Redesigning an antibody Fv against a FeoA-like protein

The target was a ferrous iron transporter FeoA-like domain-containing protein from Marispirochaeta, possibly just one domain of it.

Target sequence: MESGINHPDHQLISLADVPPGAEVRIRSLRGGRGMRQRLLDLGVVPGEKIRVIRGGRGMPHVLMVKTSKIMLGHGIVRHILVSLSSSEDPPEEQN

Starting Fv: VH: QVQLQESGPGLVAPSQSLSITCTVSGFSLTDYNVNWVRQPPGKGLEWLGMIKKSGSTYYNSALKSRLSISKDNSKSQVFLKMNSLHTDDTARYYCARSINRIMAYWGQGTTVTVSS VL: DIVLTQSPASLSASVGETVTITCRASGNAQGYLAWYQQKQGKSPQLLVYYGKVLADGVPSRFSGSGSGTQYSLKINSLQPDDFGSYYCQHSSVKVWTFGGGTKLEIK

Predicted starting complex, target first:
């Protein structure tokens, strides 16, 4: 019935495509066993909410995971699949 | 199933106020932001403002002195009020849900004509 | 406020052609740039968000690119269903704005 309605609510995207300031939820980790284990050790696990602090071509990505900032290379970040989350709002800024 | 539906007065006289209600279903206003966008006949889209899930509001800079956005979370309703109407305010008015700065779900829009 | 300058304002093309629409921002949009399609009498529909992420269900012949102040929407191999109006929109700061639109007509 509804033609052409595009709904990104549950769409999986690469964390590499998420701009700074956005909050997303980790859904899966791609890559080999060593890289996946390293990510898990850093708290980058499925179900976890994260915020992109900084990122860009040729620069390390900085993520906020719970209360910790972590730094990941471009090649690693592209293997982290996320979805947009409806469950929490970012901290509210003052007017 | 996410839905937004606008309901407005149709015809309003100049200098009066416009009130439009956006009724939502399939999601909670405590989880998502709602935006207002208008489109004059044959013209482009103009963002009017947003009410965030927290209740904070942001407005189009050129129009903010005339705009007020509010909501009632328990009724699943978002309200747009615009004062001191001009004939240039004739447009189709949409509400659109957003999260993470993405407007993916839109209502069908309601047409408001400002004419004496 | 960030002003979006969209070009061209109108465009005629044939089925099967490839077209590109550009959107220039007066300030850094920081990747918070979306593209919408609007067919006559219908609500806008999201095509691209975050500059280059294709919304779910959008055909792969659409692609978004760009960063900073320069963004583009490319439509490969135009189909009859692709004719209509296209808008860019930024959400990088508190006040959001749309580009002026591009009307894509069949030649």
């Amino acid at each position: 019935m509804e033609s052409g309605i595009n709904h990104p609510d549950h769409q999986l995207i690469s964390l590499a495509d998420v701009p700074p300031g956005a909050e997303v939820r980790i859904r899966s980790l791609r890559g080999g066993r060593g890289m996946r284990q390293r990510l898990l050790d850093l708290g980058v696990v499925p179900g976890e909410k994260i915020r992109v602090i900084r990122g860009g071509r040729g620069m390390p990505h900085v993520l906020m995971v719970k209360t910790s900032k972590i730094m990941l290379g471009h090649g690693i970040v592209r293997h982290i699949l996320v979805s947009l989350s409806s469950s929490e709002d970012p901290p509210e800024e003052q007017n | 199933q996410v839905q937004l539906q606008e309901s407005g007065p149709g015809l309003v006289a100049p200098s009066q106020s416009l009130s439009i209600t956006c009724t939502v279903s399939g999601f909670s206003l405590t989880d998502y932001n709602v935006n207002w966008v208008r489109q004059p006949p044959g013209k482009g889209l103009e963002w009017l403002g947003m009410i965030k899930k927290s209740g904070s509001t942001y407005y189009n800079s050129a129009l903010k002195s005339r705009l007020s956005i509010s909501k009632d979370n328990s009724k699943s309703q978002v309200f747009l009020k615009m004062n001191s109407l001009h004939t240039d305010d004739t447009a189709r008015y949409y509400c659109a849900r957003s999260i993470n700065r993405i407007m993916a779900y839109w209502g069908q829009g309601t047409t408001v004509t400002v004419s004496s | 406020d960030i002003v979006l300058t969209q070009s061209p304002a109108s465009l005629s093309a044939s089925v099967g052609e490839t077209v590109t629409i550009t959107c220039r921002a007066s300030g850094n949009a920081q990747g918070y740039l979306a593209w919408y399609q609007q067919k006559q009498g219908k609500s806008p529909q999201l095509l691209v968000y975050y500059g280059k992420v294709l919304a779910d269900g959008v055909p792969s012949r659409f692609s978004g690119s760009g960063s900073g102040t320069q963004y583009s929407l490319k439509i490969n191999s135009l189909q009859p269903d692709d004719f209509g109006s296209y808008y860019c929109q930024h959400s990088s700061v508190k006040v959001w704005t749309f580009g002026g639109g591009t009307k894509l007509e069949i030649k």

The site was mostly loop, running from the target's N-terminus through E23 and taking in L84 to S86. Numbering is sequential along each chain, and binder residues are called heavy or light. All structures and binding outcomes here were computed, with no measurements behind them.

1. We began with light Y50I, in CDR-L2, where tyrosine lay against target I13, P19 and L84. Introducing it was predicted to lower binding sharply. Isoleucine kept only P19, suggesting that a broad ring was needed to span this hydrophobic patch.

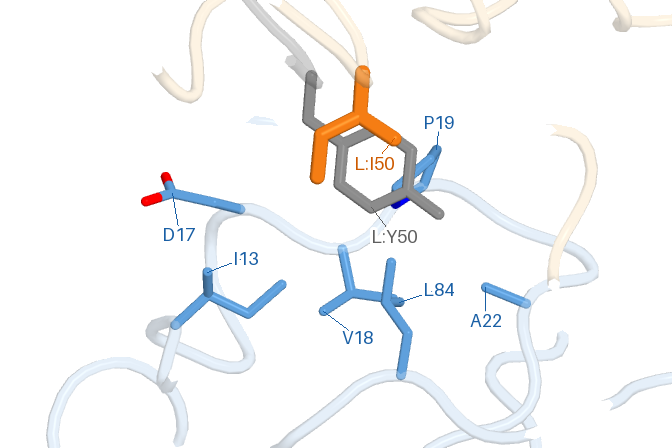
Light Y50I near target I13, P19 and L84, with the old side chain gray, the new one orange and target residues blue. Here and below, any dashes link polar atoms that lie close in one sampled model; some don't hold up in repeat predictions, and the text doesn't count them.

2. Heavy S56K replaced a CDR-H2 serine with no lasting target contact. It had no appreciable effect on predicted binding. Lysine merely grazed target E93, probably too loosely for the opposite charges to matter.

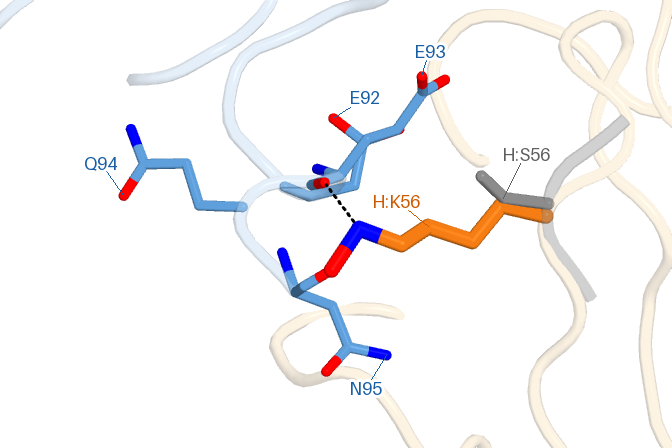
Heavy S56K near target E92 and E93.

3. Next came heavy K52R/I99M/N100V/Y105D. Heavy K52 had brushed target D89, and in CDR-H3, I99 met target S86, N100 touched target L84 and hydrogen-bonded to the E23 backbone, and Y105 bonded to target H7. The mutant was predicted to bind no differently. Methionine reached target D9 and L84, valine touched A22, and aspartate kept the H7 bond. Heavy R97 traded its salt bridge to target D9 for a bond to H7, so gains and losses may have cancelled.

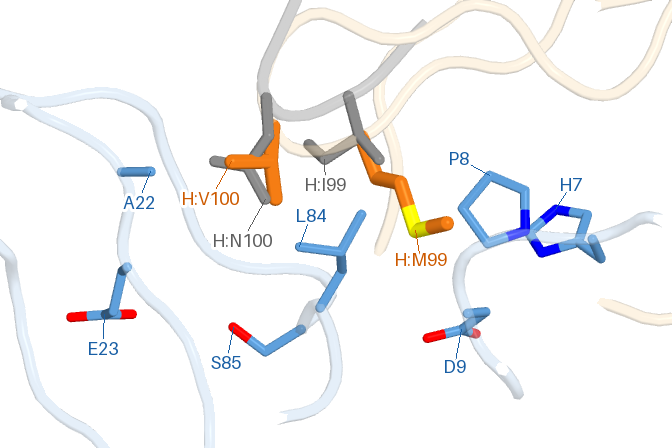
Heavy I99M/N100V near target D9, A22, E23 and L84.

4. Heavy N100G/Y105D came with light Y32A/Y50E. Besides the residues already met, this replaced light Y32 in CDR-L1, which covered target P19 and P20 and bonded to the P20 and A22 backbone. Predicted binding trailed the working design's badly. No reliable pose emerged. Stripping both rings from the proline patch was a plausible cause, though no substitution was isolated.

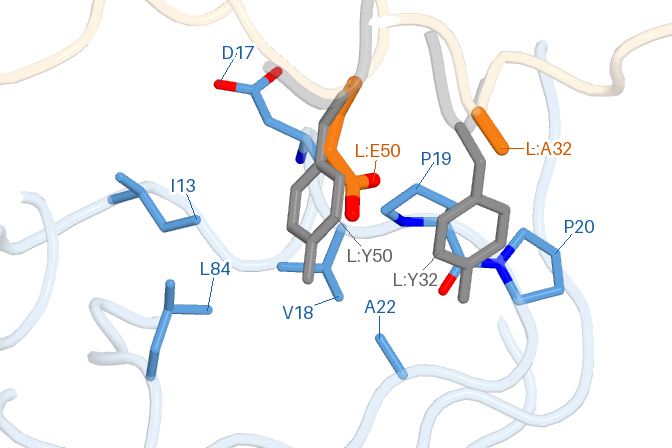
Light Y50E/Y32A, laid onto the earlier pose, near target P19, P20 and L84.

5. Heavy Y32T was joined by light K52Y/V53Q/L54S. Heavy Y32 had touched target S86, light K52 and V53 met target D17, the lysine through a salt bridge, and the light L54 backbone bonded to target Q11. Here, predicted binding got much worse. The complex could not be modelled confidently, leaving the lost charge pair as just one suspect.

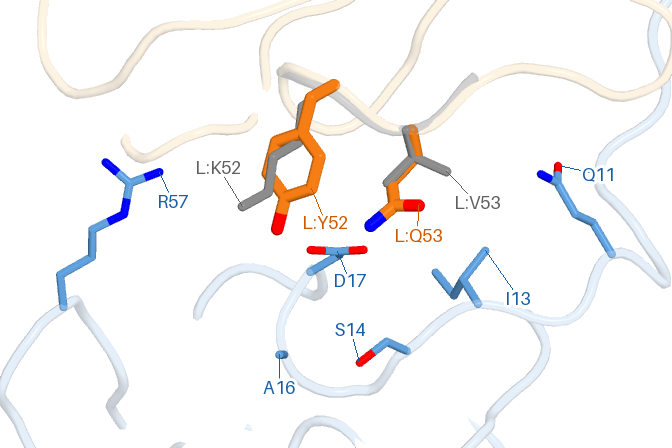
Light K52Y/V53Q, laid onto the earlier pose, near target I13 and D17.

6. Heavy S56T revisited the serine that made no steady contact. This mutant was expected to bind about as strongly as the working design. Threonine also stayed clear of the target, consistent with a peripheral position.

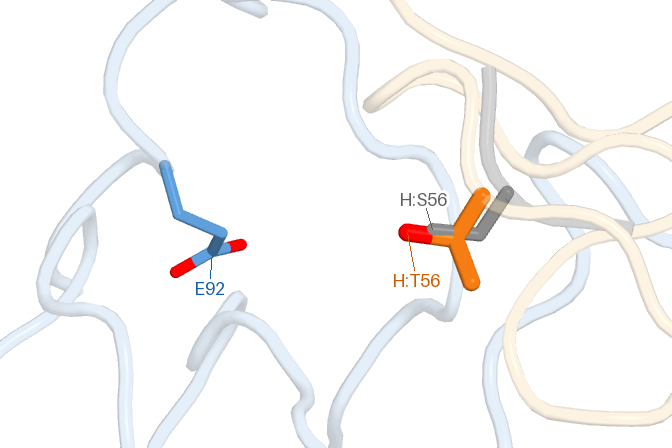
Heavy S56T near target E92.

7. Heavy S98D changed a CDR-H3 serine that likewise lacked a stable contact. Introducing it was predicted to raise binding, and it entered the working design. Aspartate made no steady contact either, so the interface did not explain the gain. An effect on loop shape was conceivable.

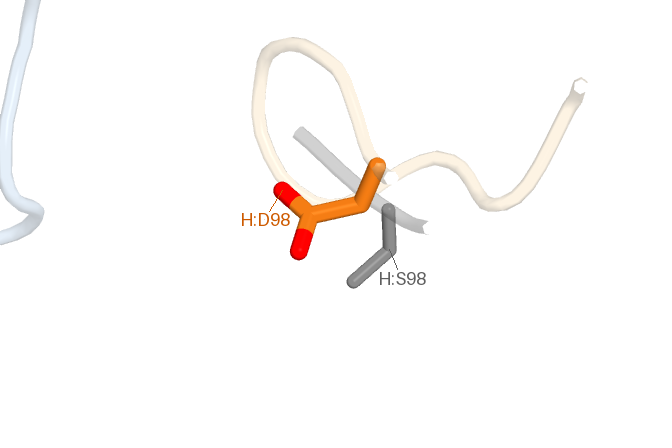
Heavy S98D, with no target residue close enough to draw.

8. Heavy A104S altered a CDR-H3 alanine resting on target P8. It left modelled binding about the same. Serine kept P8 and its backbone bonded to target H7, but heavy Y105 lost its own bond there, perhaps an even exchange.

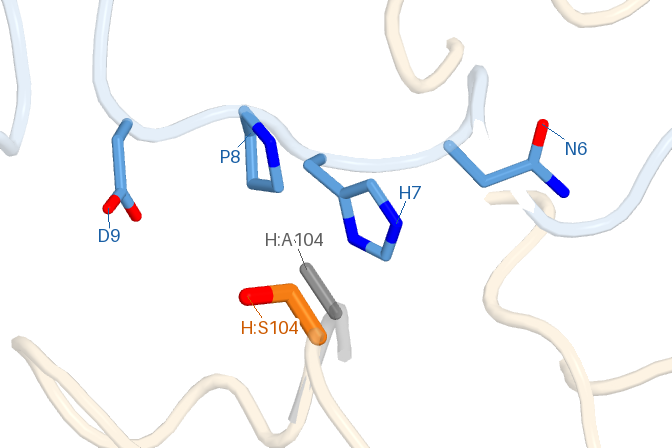
Heavy A104S near target H7 and P8.

9. Light A55V enlarged a CDR-L2 residue that sat against target N6. The Fv was predicted to bind no better or worse. Valine only skimmed target N6 and Q11, apparently fitting without adding much.

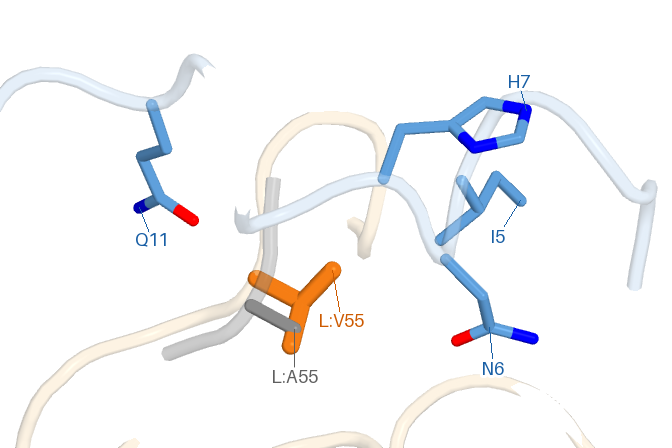
Light A55V near target N6 and Q11.

10. Heavy N100K was combined with light V53I/A55V/K94L. Heavy N100 had touched target A22 and L84 and bonded to the E23 backbone, while light V53, A55 and K94 met target D17, N6 and E92, respectively. Predicted binding surpassed the working design's, and all four substitutions were kept. Lysine held E23 and L84 and added a salt bridge to target D89. Isoleucine extended to target I13, valine stayed loosely engaged, and leucine met target Q94. The added charge pairing and hydrophobic packing may have helped, but the credit could not be divided.

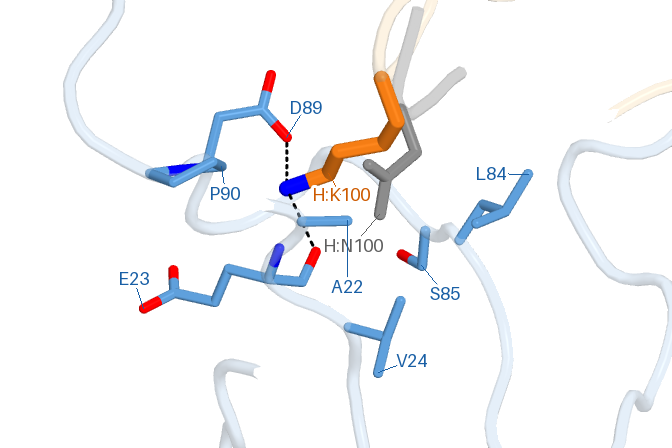
Heavy N100K near target E23, L84 and D89.

11. Heavy A104S was tried again, the alanine now resting on target P8 with a backbone bond to H7. This time, predicted binding got better, and serine was carried forward. Its side chain bonded to H7, and light Q45 gained contact with target I5. Given mutant 8, the benefit seemed to depend on the surrounding residues.

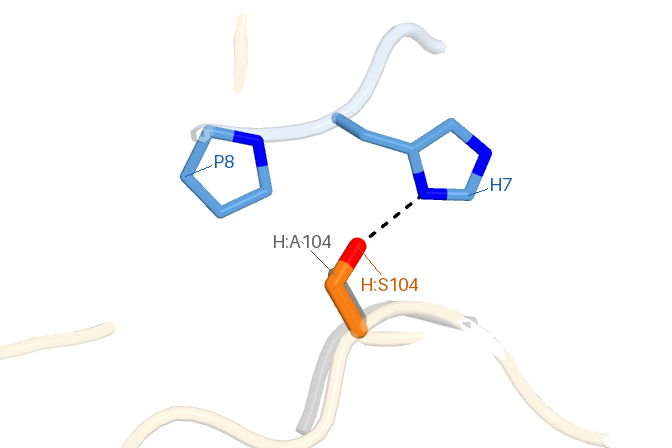
Heavy A104S near target H7 and P8.

12. Light Y49F removed the hydroxyl from a framework tyrosine that lay against target P8 and Q11 and hydrogen-bonded to Q11. The mutant was computed to bind about as strongly as the working design. Phenylalanine lost that bond but kept the packing and reached target I13, suggesting that the ring was sufficient.

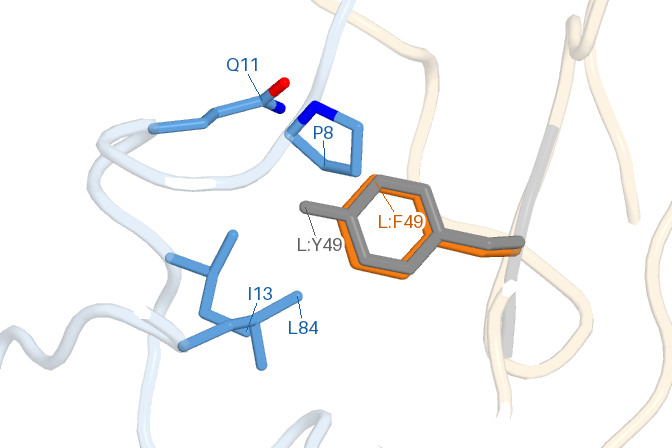
Light Y49F near target P8, Q11 and I13.

13. Light V55I enlarged the valine that grazed target I5, N6, H7 and Q11. Introducing it was predicted to lower binding greatly. Isoleucine pressed on target N6 and P8, while light L46 lost P8, light Q45 lost I5 and heavy S104 lost its H7 bond. Where alanine and valine had fitted, the extra bulk probably displaced the target's N-terminal loop.

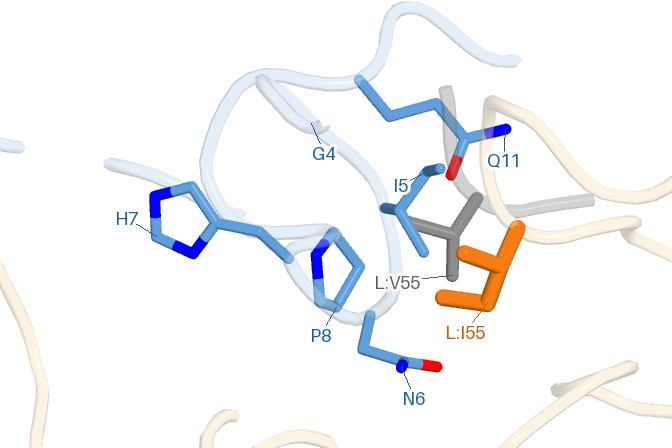
Light V55I near target I5, N6, H7 and P8.

14. Heavy R97F came with light I53M/L54I/D56N. Heavy R97 had formed a salt bridge with target D9, light I53 touched target I13 and D17, and light L54 and D56 bonded to target Q11, with D56 also holding the N6 backbone. The combination severely weakened predicted binding. Without a trustworthy pose, we could only suspect the lost charge pair or a disturbed CDR-L2.

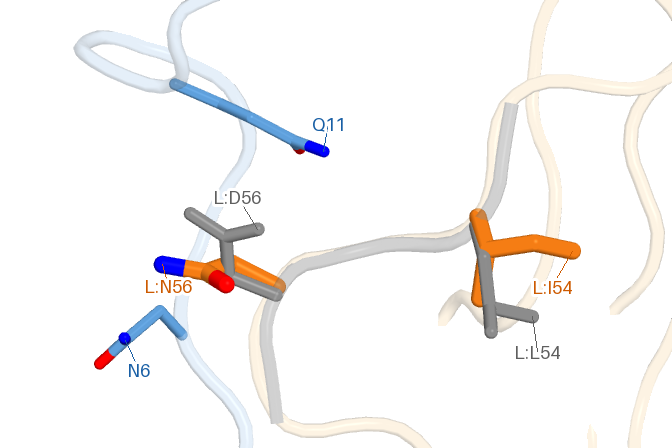
Light D56N/L54I, laid onto the earlier pose, near target N6 and Q11.

15. Heavy R97K was paired with light G31R/Y32W/D56S. Heavy R97 had engaged target D9, light G31 brushed target P19, light Y32 covered the target prolines, and light D56 held target N6 and Q11. These substitutions made the modelled Fv bind far worse. Yet lysine kept the salt bridge, arginine reached target D17, and serine still held N6 and Q11. Tryptophan gave up its packing on target P20 and the bond to A22, but the contacts did not clearly account for so large a drop.

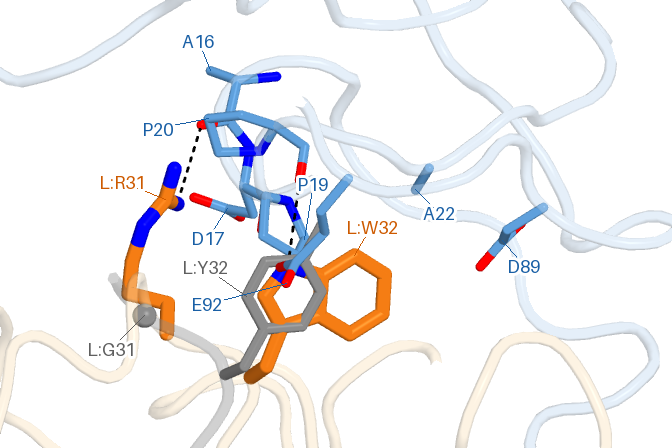
Light Y32W/G31R near target D17, P19, P20 and A22.

16. Then came heavy K53R/K100Q with light S92G/V95P. Of the old residues, only heavy K100 had steady contacts, with target L84 and the E23 backbone. Predicted binding resembled the working design's. In a shifted pose, arginine formed a salt bridge with target E88, and glutamine kept L84 and bonded to the E23 and S85 backbone. Heavy position 100 therefore did not seem to require a positive charge.

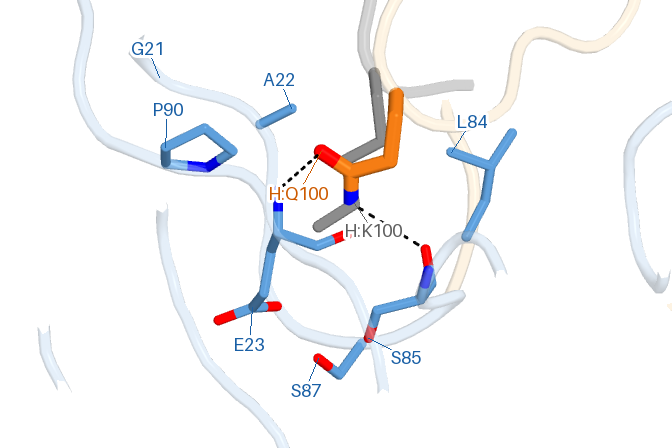
Heavy K100Q near target E23, L84 and S85.

17. Heavy S104D replaced the serine that bonded to target H7 and touched P8. With aspartate there, predicted binding got far worse. The H7 bond disappeared, the pose moved, and the new carboxylate sat close to target D9, making charge repulsion a likely reason.

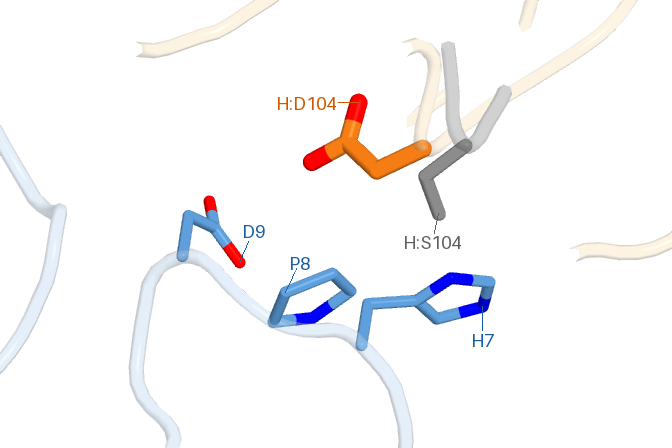
Heavy S104D near target H7, P8 and D9.

18. Heavy K100N/S104A with light I53V/V55A restored four starting residues. The outgoing heavy residues had held target E23, L84, H7 and P8, and the light ones met target I13 and D17 and skimmed the N-terminal loop. This mutant was predicted to bind less strongly than the working design. The pose shifted, valine fell short of I13, and alanine 104 bonded to H7 only through its backbone, supporting a joint contribution from the replaced residues.

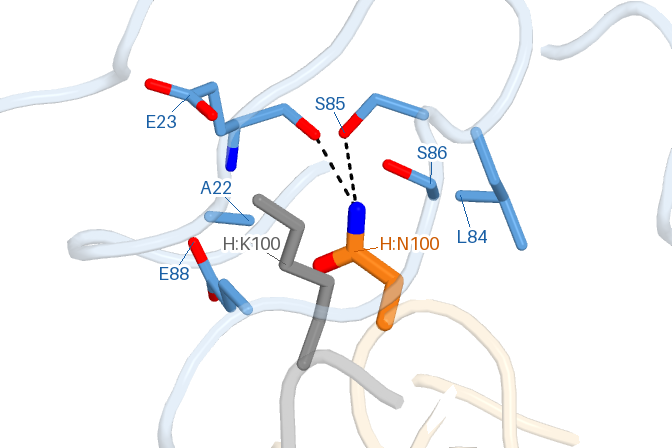
Heavy K100N near target E23 and L84.

The best design overall was mutant 11, carrying heavy S98D/N100K/A104S and light V53I/A55V/K94L. It was predicted to bind far better than the starting Fv, with a confidently modelled interface.

Final Fv: VH: QVQLQESGPGLVAPSQSLSITCTVSGFSLTDYNVNWVRQPPGKGLEWLGMIKKSGSTYYNSALKSRLSISKDNSKSQVFLKMNSLHTDDTARYYCARDIKRIMSYWGQGTTVTVSS VL: DIVLTQSPASLSASVGETVTITCRASGNAQGYLAWYQQKQGKSPQLLVYYGKILVDGVPSRFSGSGSGTQYSLKINSLQPDDFGSYYCQHSSVLVWTFGGGTKLEIK

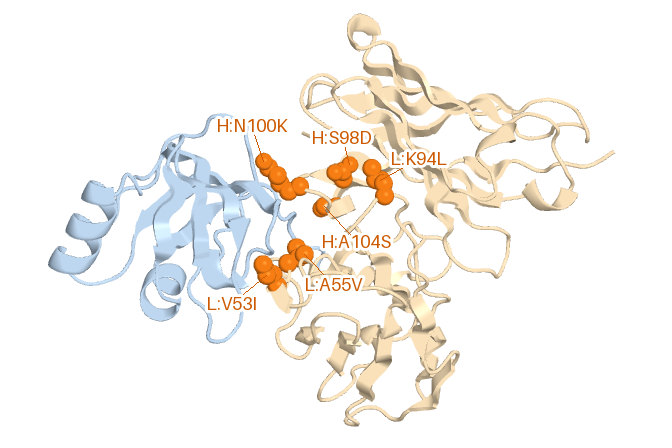
The final complex, with the target pale blue, the binder pale orange and side chains differing from the start as orange spheres.

So what did this target want? Over its hydrophobic patch of P19, P20 and L84, the predictions favored tyrosines at light 50 and, less directly, light 32, with isoleucine at light 53 reaching target I13. Light 49 accepted tyrosine or phenylalanine against target P8 and Q11. The best model paired heavy R97 with target D9 and light K52 with target D17, while light L54 and D56 hydrogen-bonded to target Q11, though none of these was tested alone.

Heavy 100 tolerated several side chains beside target E23 and L84, and aspartate was favored at heavy 98 despite making no steady contact. Along the target's N-terminal loop, the predictions favored small residues: serine at heavy 104 and nothing larger than valine at light 55. They argued against crowding that loop, placing a negative charge at heavy 104 beside target D9, or giving up the ring at light 50.